An antibody against this site on a WYL domain-containing protein from Acinetobacter had to satisfy two kinds of chemistry at once: aromatic and aliphatic side chains that favor burial, and neighboring charges, amides and exposed backbone that need polar partners. All structures were modelled, and each verdict on binding came from calculation rather than experiment.

Target sequence: MNLRIGLVRKKKEIVLSVQHQAAEHFEQRQLFSEQKIMKKNDDGSLIISSRIAHQDQIKSLIRFWIPHVKVISPIELQQSVESDLKSYLEI

Starting Fv: VH: EVQLVQSGAEVKKPGESLKISCQAFGYTSTANFMEWIRQMPGQGLEWIGLIPIDLGPANYNENFKGQATLSADKSSSTAYLQWSSLKASDTAMYFCARPDTKKKGQNYLEYWGQGTMVTVSS VL: DVVMTQTPLSLPVTPGEPASISCTSGQSLVDSDGNNLLHWYLQKPGQSPKLLIYKASNRASGVPDRFSGSGSGTDFTLKISRVEAEDVGVYFCSQALELPITFGQGTKLEIK

The two are predicted to dock like this:
Amino acid sequence: MNLRIGLVRKKKEIVLSVQHQAAEHFEQRQLFSEQKIMKKNDDGSLIISSRIAHQDQIKSLIRFWIPHVKVISPIELQQSVESDLKSYLEI
Amino acid sequence: EVQLVQSGAEVKKPGESLKISCQAFGYTSTANFMEWIRQMPGQGLEWIGLIPIDLGPANYNENFKGQATLSADKSSSTAYLQWSSLKASDTAMYFCARPDTKKKGQNYLEYWGQGTMVTVSS
Amino acid sequence: DVVMTQTPLSLPVTPGEPASISCTSGQSLVDSDGNNLLHWYLQKPGQSPKLLIYKASNRASGVPDRFSGSGSGTDFTLKISRVEAEDVGVYFCSQALELPITFGQGTKLEIK
């Protein structure tokens, strides 16, 4: 039996922090796929979640919002974004 | 009442650049987005990207990255769409649009500008 | 990108008769709250698009109740119970589950 035929691509949850400078923008407009506001901190920053099926697209969107958005989980995604930035800056 | 007013129609030659504007009136929110949509003659709608007017970084449809540039002037509540090195195939109506700022978590475009016709002919 | 497919592309209708437009997405448009992030716009001749239906079934402000939206997941329908002359134009469905926003090709409704 071919396991690929039976597999459905699962959406993954990512958790992001949003600095206070961009908090109202994320509250007003859904920007990430299936975006939810999980928490608004006392300093005005947000913790949000997004559910995605395709991780390649999410990095591009995170990059558009730097430095206001960082990945809390999964840590591998944040490390990947940081690696790309370090490579760019060394050029 | 929210109103989006776009700059007038333009006639261009291939290789020229474009800069069109969309000015917002009646805003009641401190956070402002402008989104841009293209409609080629007799065809459907293509989302170009969005910009938070007061913060500056833009998000683009990958199909238009490298061609379109979004910018904004917070003091005049004006967003700009720039297009480098126009081709005849860039002939289109260009709309600005945005969601209602009185509601949260919006992703549908409630307010639209009147459109700017851009004609690129050799 | 999420592909949106509309049928029919051309819809001639006799005034007073019903009309139905189908929209199909390449993936489910249901978010984690159970909302269908599918919207309908109407572009009347010479005008900008206007929001008609949001979240599959909710009429925008000022939209007559002869317009109704239904469907879930990947299959959606816009119905006009009795077409009037002012309803002519191009109808677009749109997904907003993820960026980029994508649209169907449009359905041109015309009076026969």
């Amino acid at each position: 039996m071919n396991l690929r035929i039976g597999l459905v691509r699962k959406k993954k949850e990512i958790v992001l922090s949003v600095q206070h400078q961009a908090a109202e923008h994320f509250e007003q407009r859904q920007l990430f796929s299936e975006q939810k506001i999980m928490k608004k901190n006392d300093d005005g920053s947000l913790i949000i979640s997004s559910r995605i099926a395709h991780q390649d697209q999410i990095k591009s969107l995170i990059r558009f919002w730097i430095p206001h958005v960082k990945v809390i989980s999964p840590i591998e995604l944040q490390q990947s974004v940081e690696s790309d930035l370090k490579s760019y800056l060394e050029i | 009442e929210v109103q989006l007013v776009q700059s007038g129609a333009e006639v261009k030659k291939p290789g020229e650049s474009l800069k069109i504007s969309c000015q917002a009136f009646g805003y009641t929110s401190t956070a402002n987005f402008m989104e841009w949509i293209r409609q080629m003659p007799g065809q459907g709608l293509e989302w170009i990207g969005l910009i938070p007017i007061d913060l500056g970084p833009a998000n683009y449809n990958e199909n238009f990255k490298g061609q379109a540039t979004l910018s904004a002037d917070k003091s005049s509540s004006t967003a700009y769409l720039q297009w480098s090195s126009l081709k005849a195939s860039d002939t289109a109506m260009y709309f600005c649009a945005r969601p209602d700022t009185k509601k949260k978590g919006q992703n549908y475009l409630e307010y639209w500008g009147q459109g700017t016709m851009v004609t690129v002919s050799s | 990108d999420v592909v949106m497919t509309q049928t029919p592309l051309s819809l001639p209708v006799t005034p007073g008769e019903p009309a139905s437009i189908s929209c199909t997405s390449g993936q489910s448009l249901v978010d984690s709250d159970g909302n269908n992030l599918l919207h309908w716009y109407l572009q009347k001749p010479g005008q900008s698009p206007k929001l008609l239906i949001y979240k599959a079934s909710n009429r925008a402000s000022g939209v007559p109740d002869r317009f109704s939206g239904s469907g879930s997941g990947t299959d959606f329908t816009l119905k006009i119970s009795r077409v009037e002359a002012e309803d002519v134009g191009v109808y677009f469905c749109s997904q907003a589950l993820e960026l980029p926003i994508t649209f169907g090709q449009g359905t041109k409704l015309e009076i026969k």

Numbering runs sequentially along each chain. Antibody residues are marked VH or VL, and unmarked residues belong to the target. Each round was built on and compared with the incumbent, the best design up to that point.

## Round 1: CDR-H2 and CDR-H3

The edits were VH Pro57→Ile/Gly105→Gln. The proline had grazed Phe64, and the glycine had made backbone hydrogen bonds with Glu27 and Gln28. The pair was predicted to strengthen binding greatly and became the incumbent. VH Ile57 settled against Trp65. VH Gln105 kept the backbone bonds, added hydrogen bonds to Gln35 and the Phe26 and Glu27 backbone, and lay against Ile37. Added burial and polar pairing both probably helped, although their shares could not be separated.

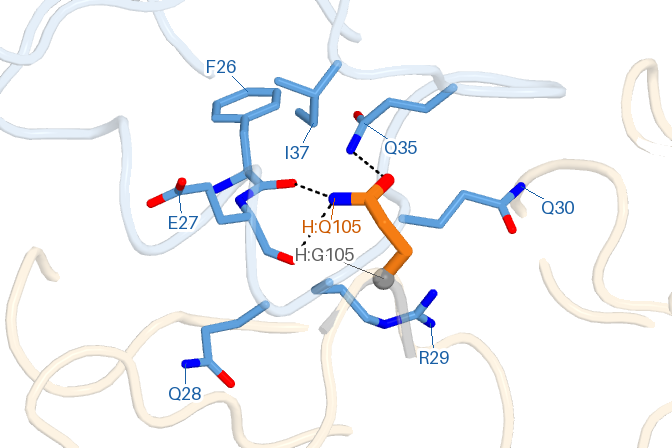
VH Gly105→Gln near Phe26, Glu27, Gln28, Gln35 and Ile37, with the old side chain in gray, the new in orange and target residues in blue. These views use one predicted model apiece and draw its polar contacts as dashes; some don't hold up in repeat predictions, and the text doesn't count them.

## Round 2: CDR-L1

VL Gln27→Glu altered a residue in marginal contact with Lys11. Predicted binding was essentially unchanged, and the incumbent stayed. The glutamate found no lasting partner, suggesting that a nearby opposite charge offers little at a solvent-exposed rim.

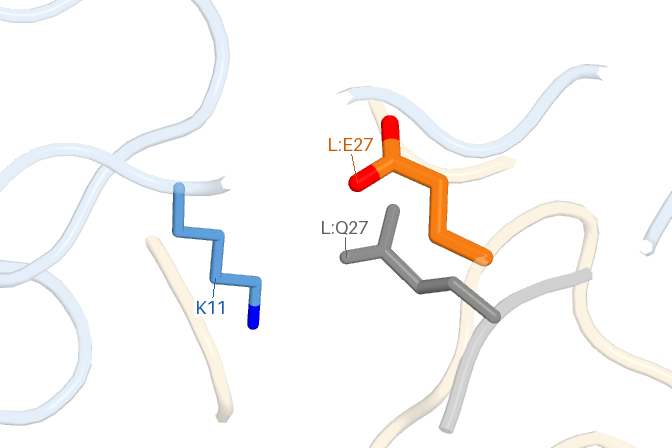
VL Gln27→Glu with Lys11.

## Round 3: CDR-H1 and CDR-H2

VH Phe33→Ser/Leu55→Ser replaced a ring resting against His25, Arg29 and Leu31 and a leucine covering Ala22, His25 and Trp65. The variant scored far below the incumbent and was dropped. It could not be placed reliably on the target, so its contacts were unknown. Small polar side chains presumably left this largely nonpolar patch unfilled.

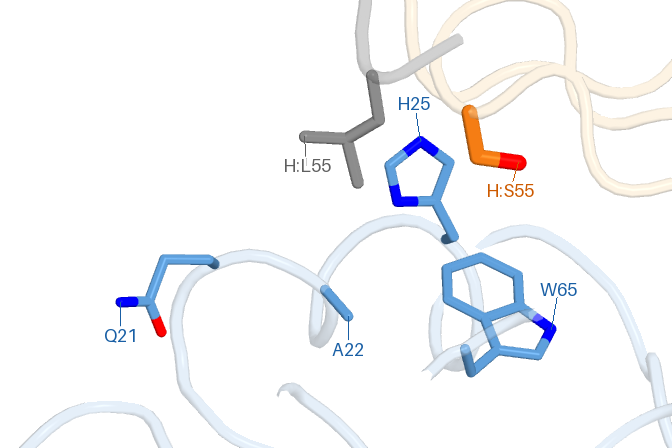
VH Leu55→Ser with Gln21, Ala22, His25 and Trp65.

## Round 4: CDR-H2 and CDR-H3

In VH Asn59→Ser/Gln106→Leu, the asparagine had lain against Phe64 and Trp65, hydrogen bonding to the latter, while the glutamine's backbone had bonded to Gln28, Arg29 and Gln30. These edits were predicted to destabilize the complex severely and were discarded. VH Leu106 kept the backbone bonds, but VH Ser59 only brushed the aromatic residues, and Gln30 lost contacts with VH Asn107 and VL Ala96. Serine's shorter reach was a plausible cause, though the leucine may have contributed.

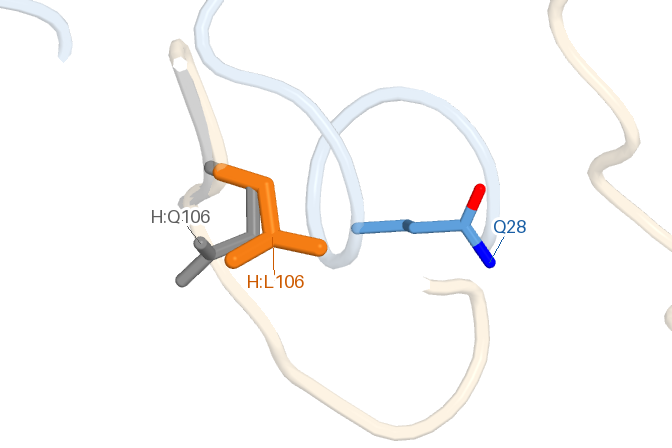
VH Gln106→Leu with Gln28.

## Round 5: CDR-H3

VH Lys103→Thr shortened a residue that had only skimmed Gln28. It scored level with the incumbent and was not adopted. Backbone hydrogen bonds to Gln28 appeared from VH Thr103 and VH Asp100, without evident benefit. The lysine side chain therefore seemed dispensable.

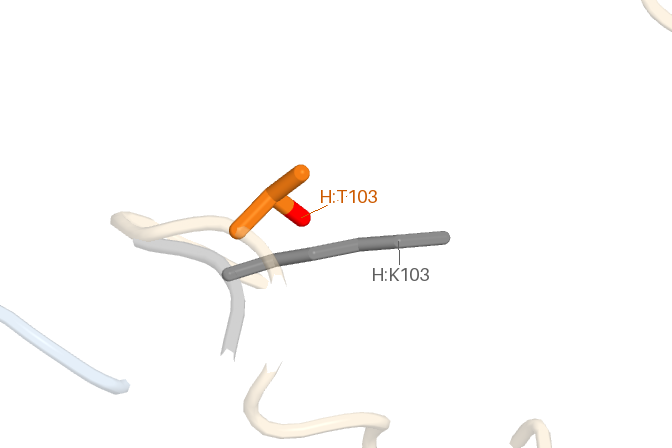
VH Lys103→Thr, with no target residue near enough to be drawn.

## Round 6: CDR-L1

VL Gln27→Leu/Asp33→Asn changed the glutamine near Lys11 and an aspartate that formed a salt bridge with Lys36. The variant was predicted to bind more weakly and was set aside. VL Leu27 scarcely reached Arg9, and VL Asn33 retained only faint contact with Lys36. Since VL position 27 had tolerated glutamate, loss of the charge pair was the likelier explanation.

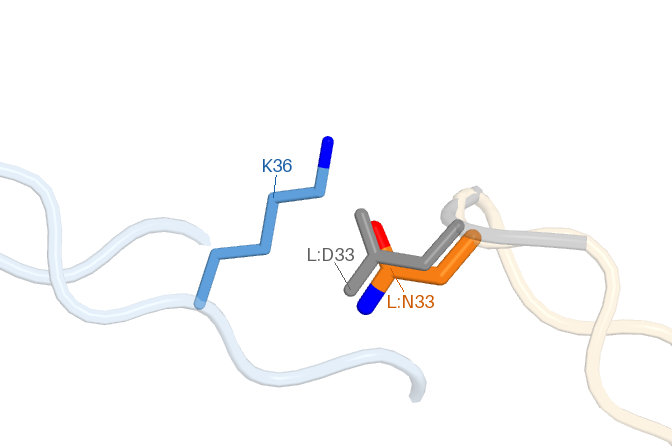
VL Asp33→Asn with Lys36.

## Round 7: CDR-H3

VH Pro99→Ile replaced a residue lying just within reach of Arg29. This edit scored above the incumbent and was carried forward. The isoleucine fitted against Gln28 and Arg29; elsewhere, VH Ser29 gained a hydrogen bond to Glu24 and VH Thr101 lost one to Gln28. Long polar side chains have nonpolar stems, and covering these probably accounted for the gain.

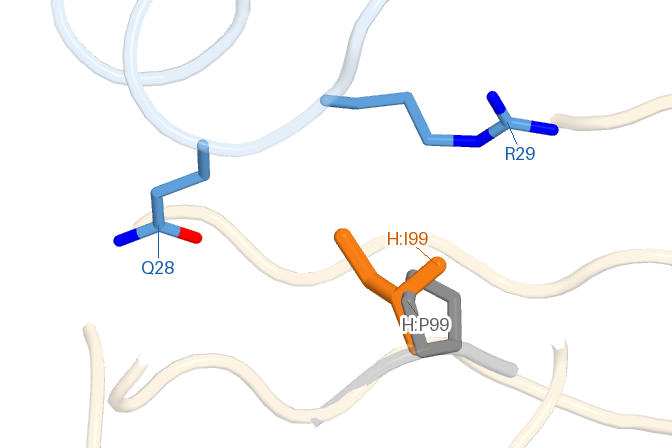
VH Pro99→Ile with Gln28 and Arg29.

## Round 8: CDR-H2

VH Ile57→Phe put an aromatic ring in place of the branched side chain against Trp65. Binding was predicted to weaken sharply, so isoleucine remained. The ring contacted both Phe64 and Trp65, but VH Pro52 lost its contact with His25. The extra bulk may have displaced the loop, costing more than the added aromatic contact supplied.

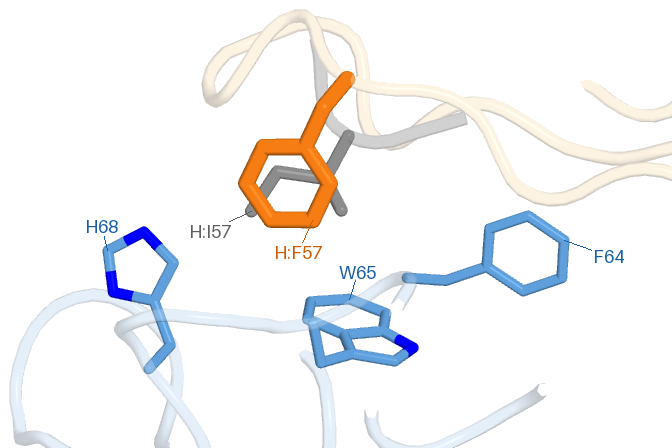
VH Ile57→Phe with Phe64, Trp65 and His68.

## Round 9: CDR-H3 and CDR-L3

The edits were VH Gln105→Thr/VL Leu97→Phe. The glutamine had engaged Phe26, Glu27, Gln28, Gln35 and Ile37; the leucine had lain against Glu34, with its backbone bonded to Gln30. Together they scored far below the incumbent and were rejected. VL Phe97 preserved the leucine's contacts, whereas VH Thr105 kept only backbone bonding to Gln28. Threonine was probably too short to span the gap to the strand bearing Ile37.

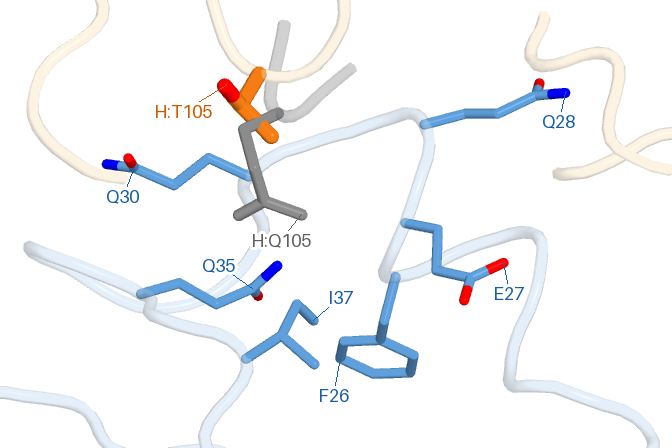
VH Gln105→Thr with Phe26, Glu27, Gln28, Gln30, Gln35 and Ile37.

## Round 10: CDR-H2 and CDR-H3

VH Ile57→Arg/Gln106→Asn changed the isoleucine against Trp65 and the glutamine whose backbone bonded to Gln28, Arg29 and Gln30. The computed complex was strongly destabilized, and neither edit was kept. VH Arg57 left Trp65 and made only glancing contact with Arg63, Phe64 and Ile66, while VH Asn106 lost the bond to Arg29. A long cation likely suited the aromatic patch poorly, but neither edit was tested alone.

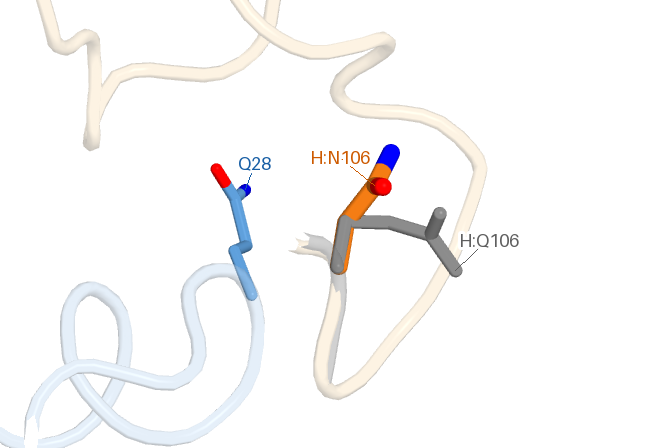
VH Gln106→Asn with Gln28.

## Round 11: CDR-H1 and CDR-L1

This round combined VH Glu35→Asp with VL Asp31→Thr/Ser32→Gly. The glutamate had formed a salt bridge with Arg29, the aspartate had grazed Glu34, and the serine's backbone had bonded to Glu34. The combination was predicted to weaken binding and went no further. The salt bridge and backbone bond survived, and VL Thr31 moved against Glu34, but VH Gln106 lost its bond to Arg29 and VL Leu99 left Leu31. These contacts did not point clearly to any one edit.

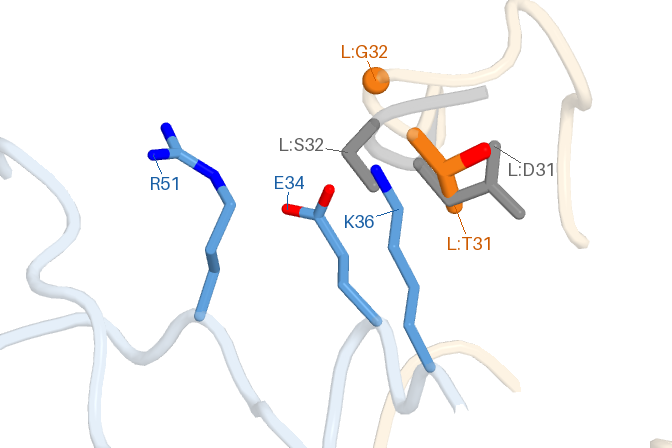
VL Asp31→Thr/Ser32→Gly with Glu34, Lys36 and Arg51.

## Round 12: CDR-H2

VH Leu50→Thr placed a smaller, polar residue where leucine had met Leu31. A much weaker complex was predicted, and leucine was retained. The threonine hydrogen bonded to Arg29 but gave up Leu31, and CDR-H3 contacts shifted: VH Gln105 lost Ile37 and its backbone pairing with Glu27, and VH Gln106 lost its pairing with Gln28. The new hydrogen bond apparently could not replace a nonpolar contact that helped seat the interface.

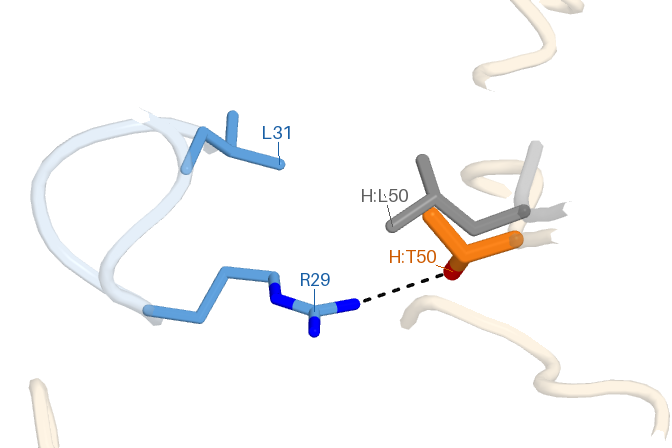
VH Leu50→Thr with Arg29 and Leu31.

## Round 13: CDR-H1, CDR-H2 and CDR-L3

VH Phe33→Ile/Leu50→Gly was combined with VL Glu98→Gln. The phenylalanine had contacted His25, Arg29 and Leu31, the leucine Leu31, and the glutamate Ser33. The variant fell far below the incumbent and was abandoned. No trustworthy binding orientation emerged. Loss of bulk around Leu31 was a reasonable inference, consistent with rounds 3 and 12, though individual effects remained unresolved.

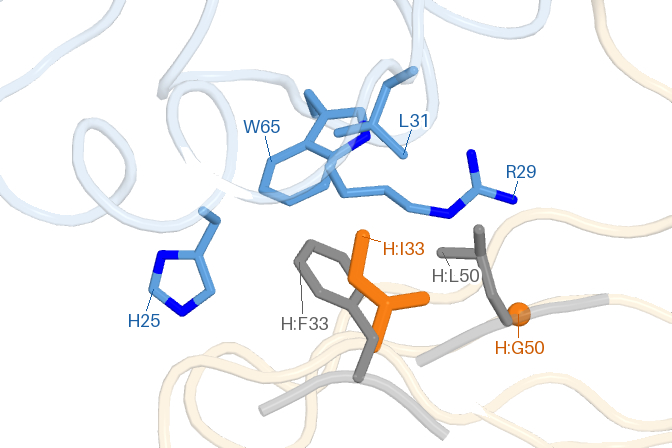
VH Phe33→Ile/Leu50→Gly, overlaid on the incumbent's pose, with His25, Arg29, Leu31 and Trp65.

## Round 14: CDR-H2

VH Asp54→Asn neutralized a side chain that lay against His25 and hydrogen bonded to it. The edit was predicted to leave binding about the same, and the incumbent stood. The asparagine made little contact with His25, and VH Ser29 lost its hydrogen bonds, while VH Ala31 gained contact with Gln28 and VH Leu55 with Trp65. Either these changes offset one another or the lost bonds were worth little.

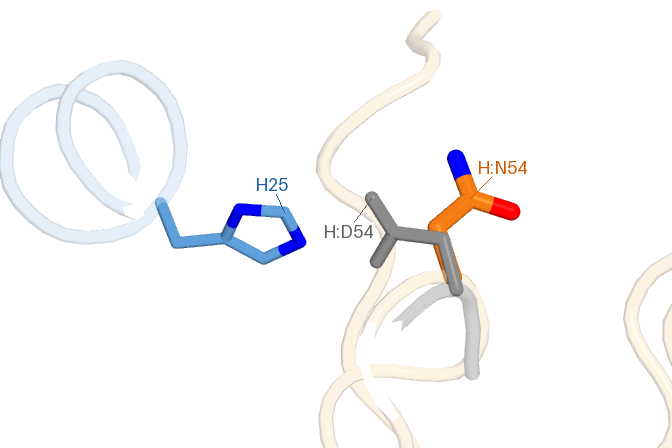
VH Asp54→Asn with His25.

## Round 15: CDR-H1 and CDR-H2

The edits were VH Ser29→Arg/Pro52→Ala/Asp54→Glu. The serine had hydrogen bonded to Glu24 and Gln28; the proline and aspartate had both contacted His25, the aspartate with a hydrogen bond. This variant was predicted to bind more tightly and became the incumbent. VH Ala52 and VH Glu54 maintained the His25 interactions, VH Arg29 merely brushed Gln28, and VH Leu50 gained contact with the target's Arg29, to which VH Gln106 no longer bonded. A better-seated CDR-H2 was possible, but the contacts did not clearly explain the gain.

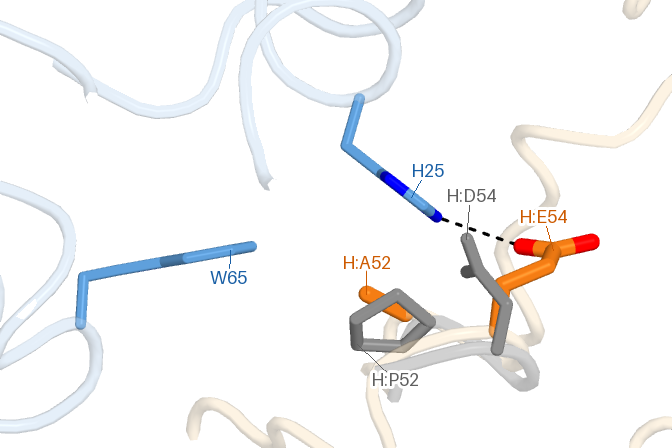
VH Pro52→Ala/Asp54→Glu with His25 and Trp65.

## Round 16: CDR-H1 and CDR-L3

In VH Arg29→Tyr/VL Leu97→Phe, the arginine had skimmed Gln28, and the leucine had lain against Glu34 with backbone bonds to Gln30 and Ser33. The pair scored on a par with the incumbent and was not retained. VH Tyr29 rested against Gln28, and VL Phe97 traded the Ser33 bond for packing there. VH Lys104 gained a salt bridge to Glu27, while VL Ala96 lost its bond to Gln30. The apparent tolerance of VL Phe97 further implicated VH Thr105 in round 9.

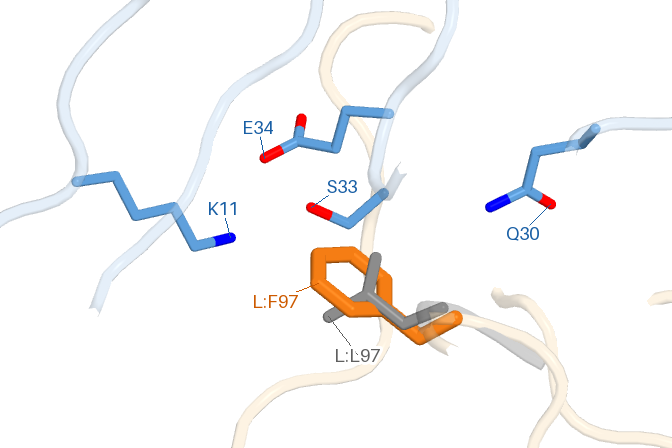
VL Leu97→Phe with Lys11, Gln30, Ser33 and Glu34.

## The resulting design and the site's preferences

The best design overall came from round 15 and carried VH Ser29→Arg/Pro52→Ala/Asp54→Glu/Pro57→Ile/Pro99→Ile/Gly105→Gln, with VL unchanged. It scored far above the starting Fv, and its interface was modelled with confidence.

Final sequences: VH: EVQLVQSGAEVKKPGESLKISCQAFGYTRTANFMEWIRQMPGQGLEWIGLIAIELGIANYNENFKGQATLSADKSSSTAYLQWSSLKASDTAMYFCARIDTKKKQQNYLEYWGQGTMVTVSS VL: DVVMTQTPLSLPVTPGEPASISCTSGQSLVDSDGNNLLHWYLQKPGQSPKLLIYKASNRASGVPDRFSGSGSGTDFTLKISRVEAEDVGVYFCSQALELPITFGQGTKLEIK

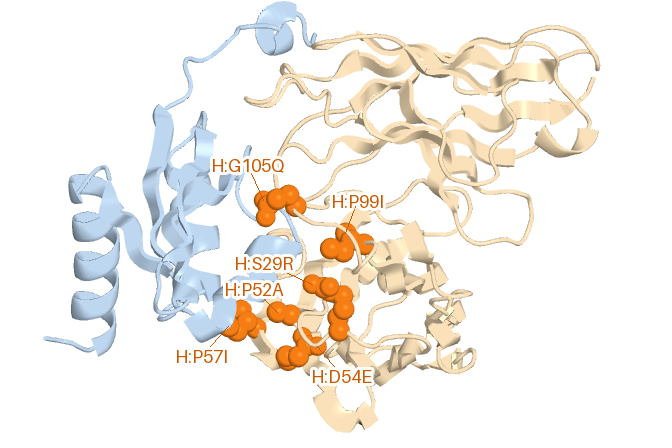
The whole final complex, with the target in pale blue, the antibody in pale orange and side chains differing from the start as orange spheres.

The predictions favored well-fitted nonpolar side chains at the center: VH Phe33 and VH Leu50 around Arg29 and Leu31, VH Leu55 against Ala22 and His25, VH Ile99 along Gln28 and Arg29, and VH Ile57 against Trp65. Single edits supported VH positions 50, 57 and 99 most directly.

Around this core, they favored polar groups with sufficient reach: VH Gln105 toward Gln35 and the Phe26 and Glu27 backbone, VH Asn59 at Trp65, and the acids VH Glu35 and VL Asp33 opposite Arg29 and Lys36, although this evidence came from combined edits. Backbone pairing between CDR-H3 and the stretch from Glu27 to Gln30 persisted in every improved design. VH positions 29, 54 and 103 and VL positions 27 and 97 appeared more permissive.

The predictions argued against shrinking the nonpolar core, shortening the amide side chains at VH positions 59 and 105, neutralizing the partner of Lys36, or placing a bulky ring or long cation at VH position 57. Replacing VH Gln106, tried only alongside other edits, also warranted caution.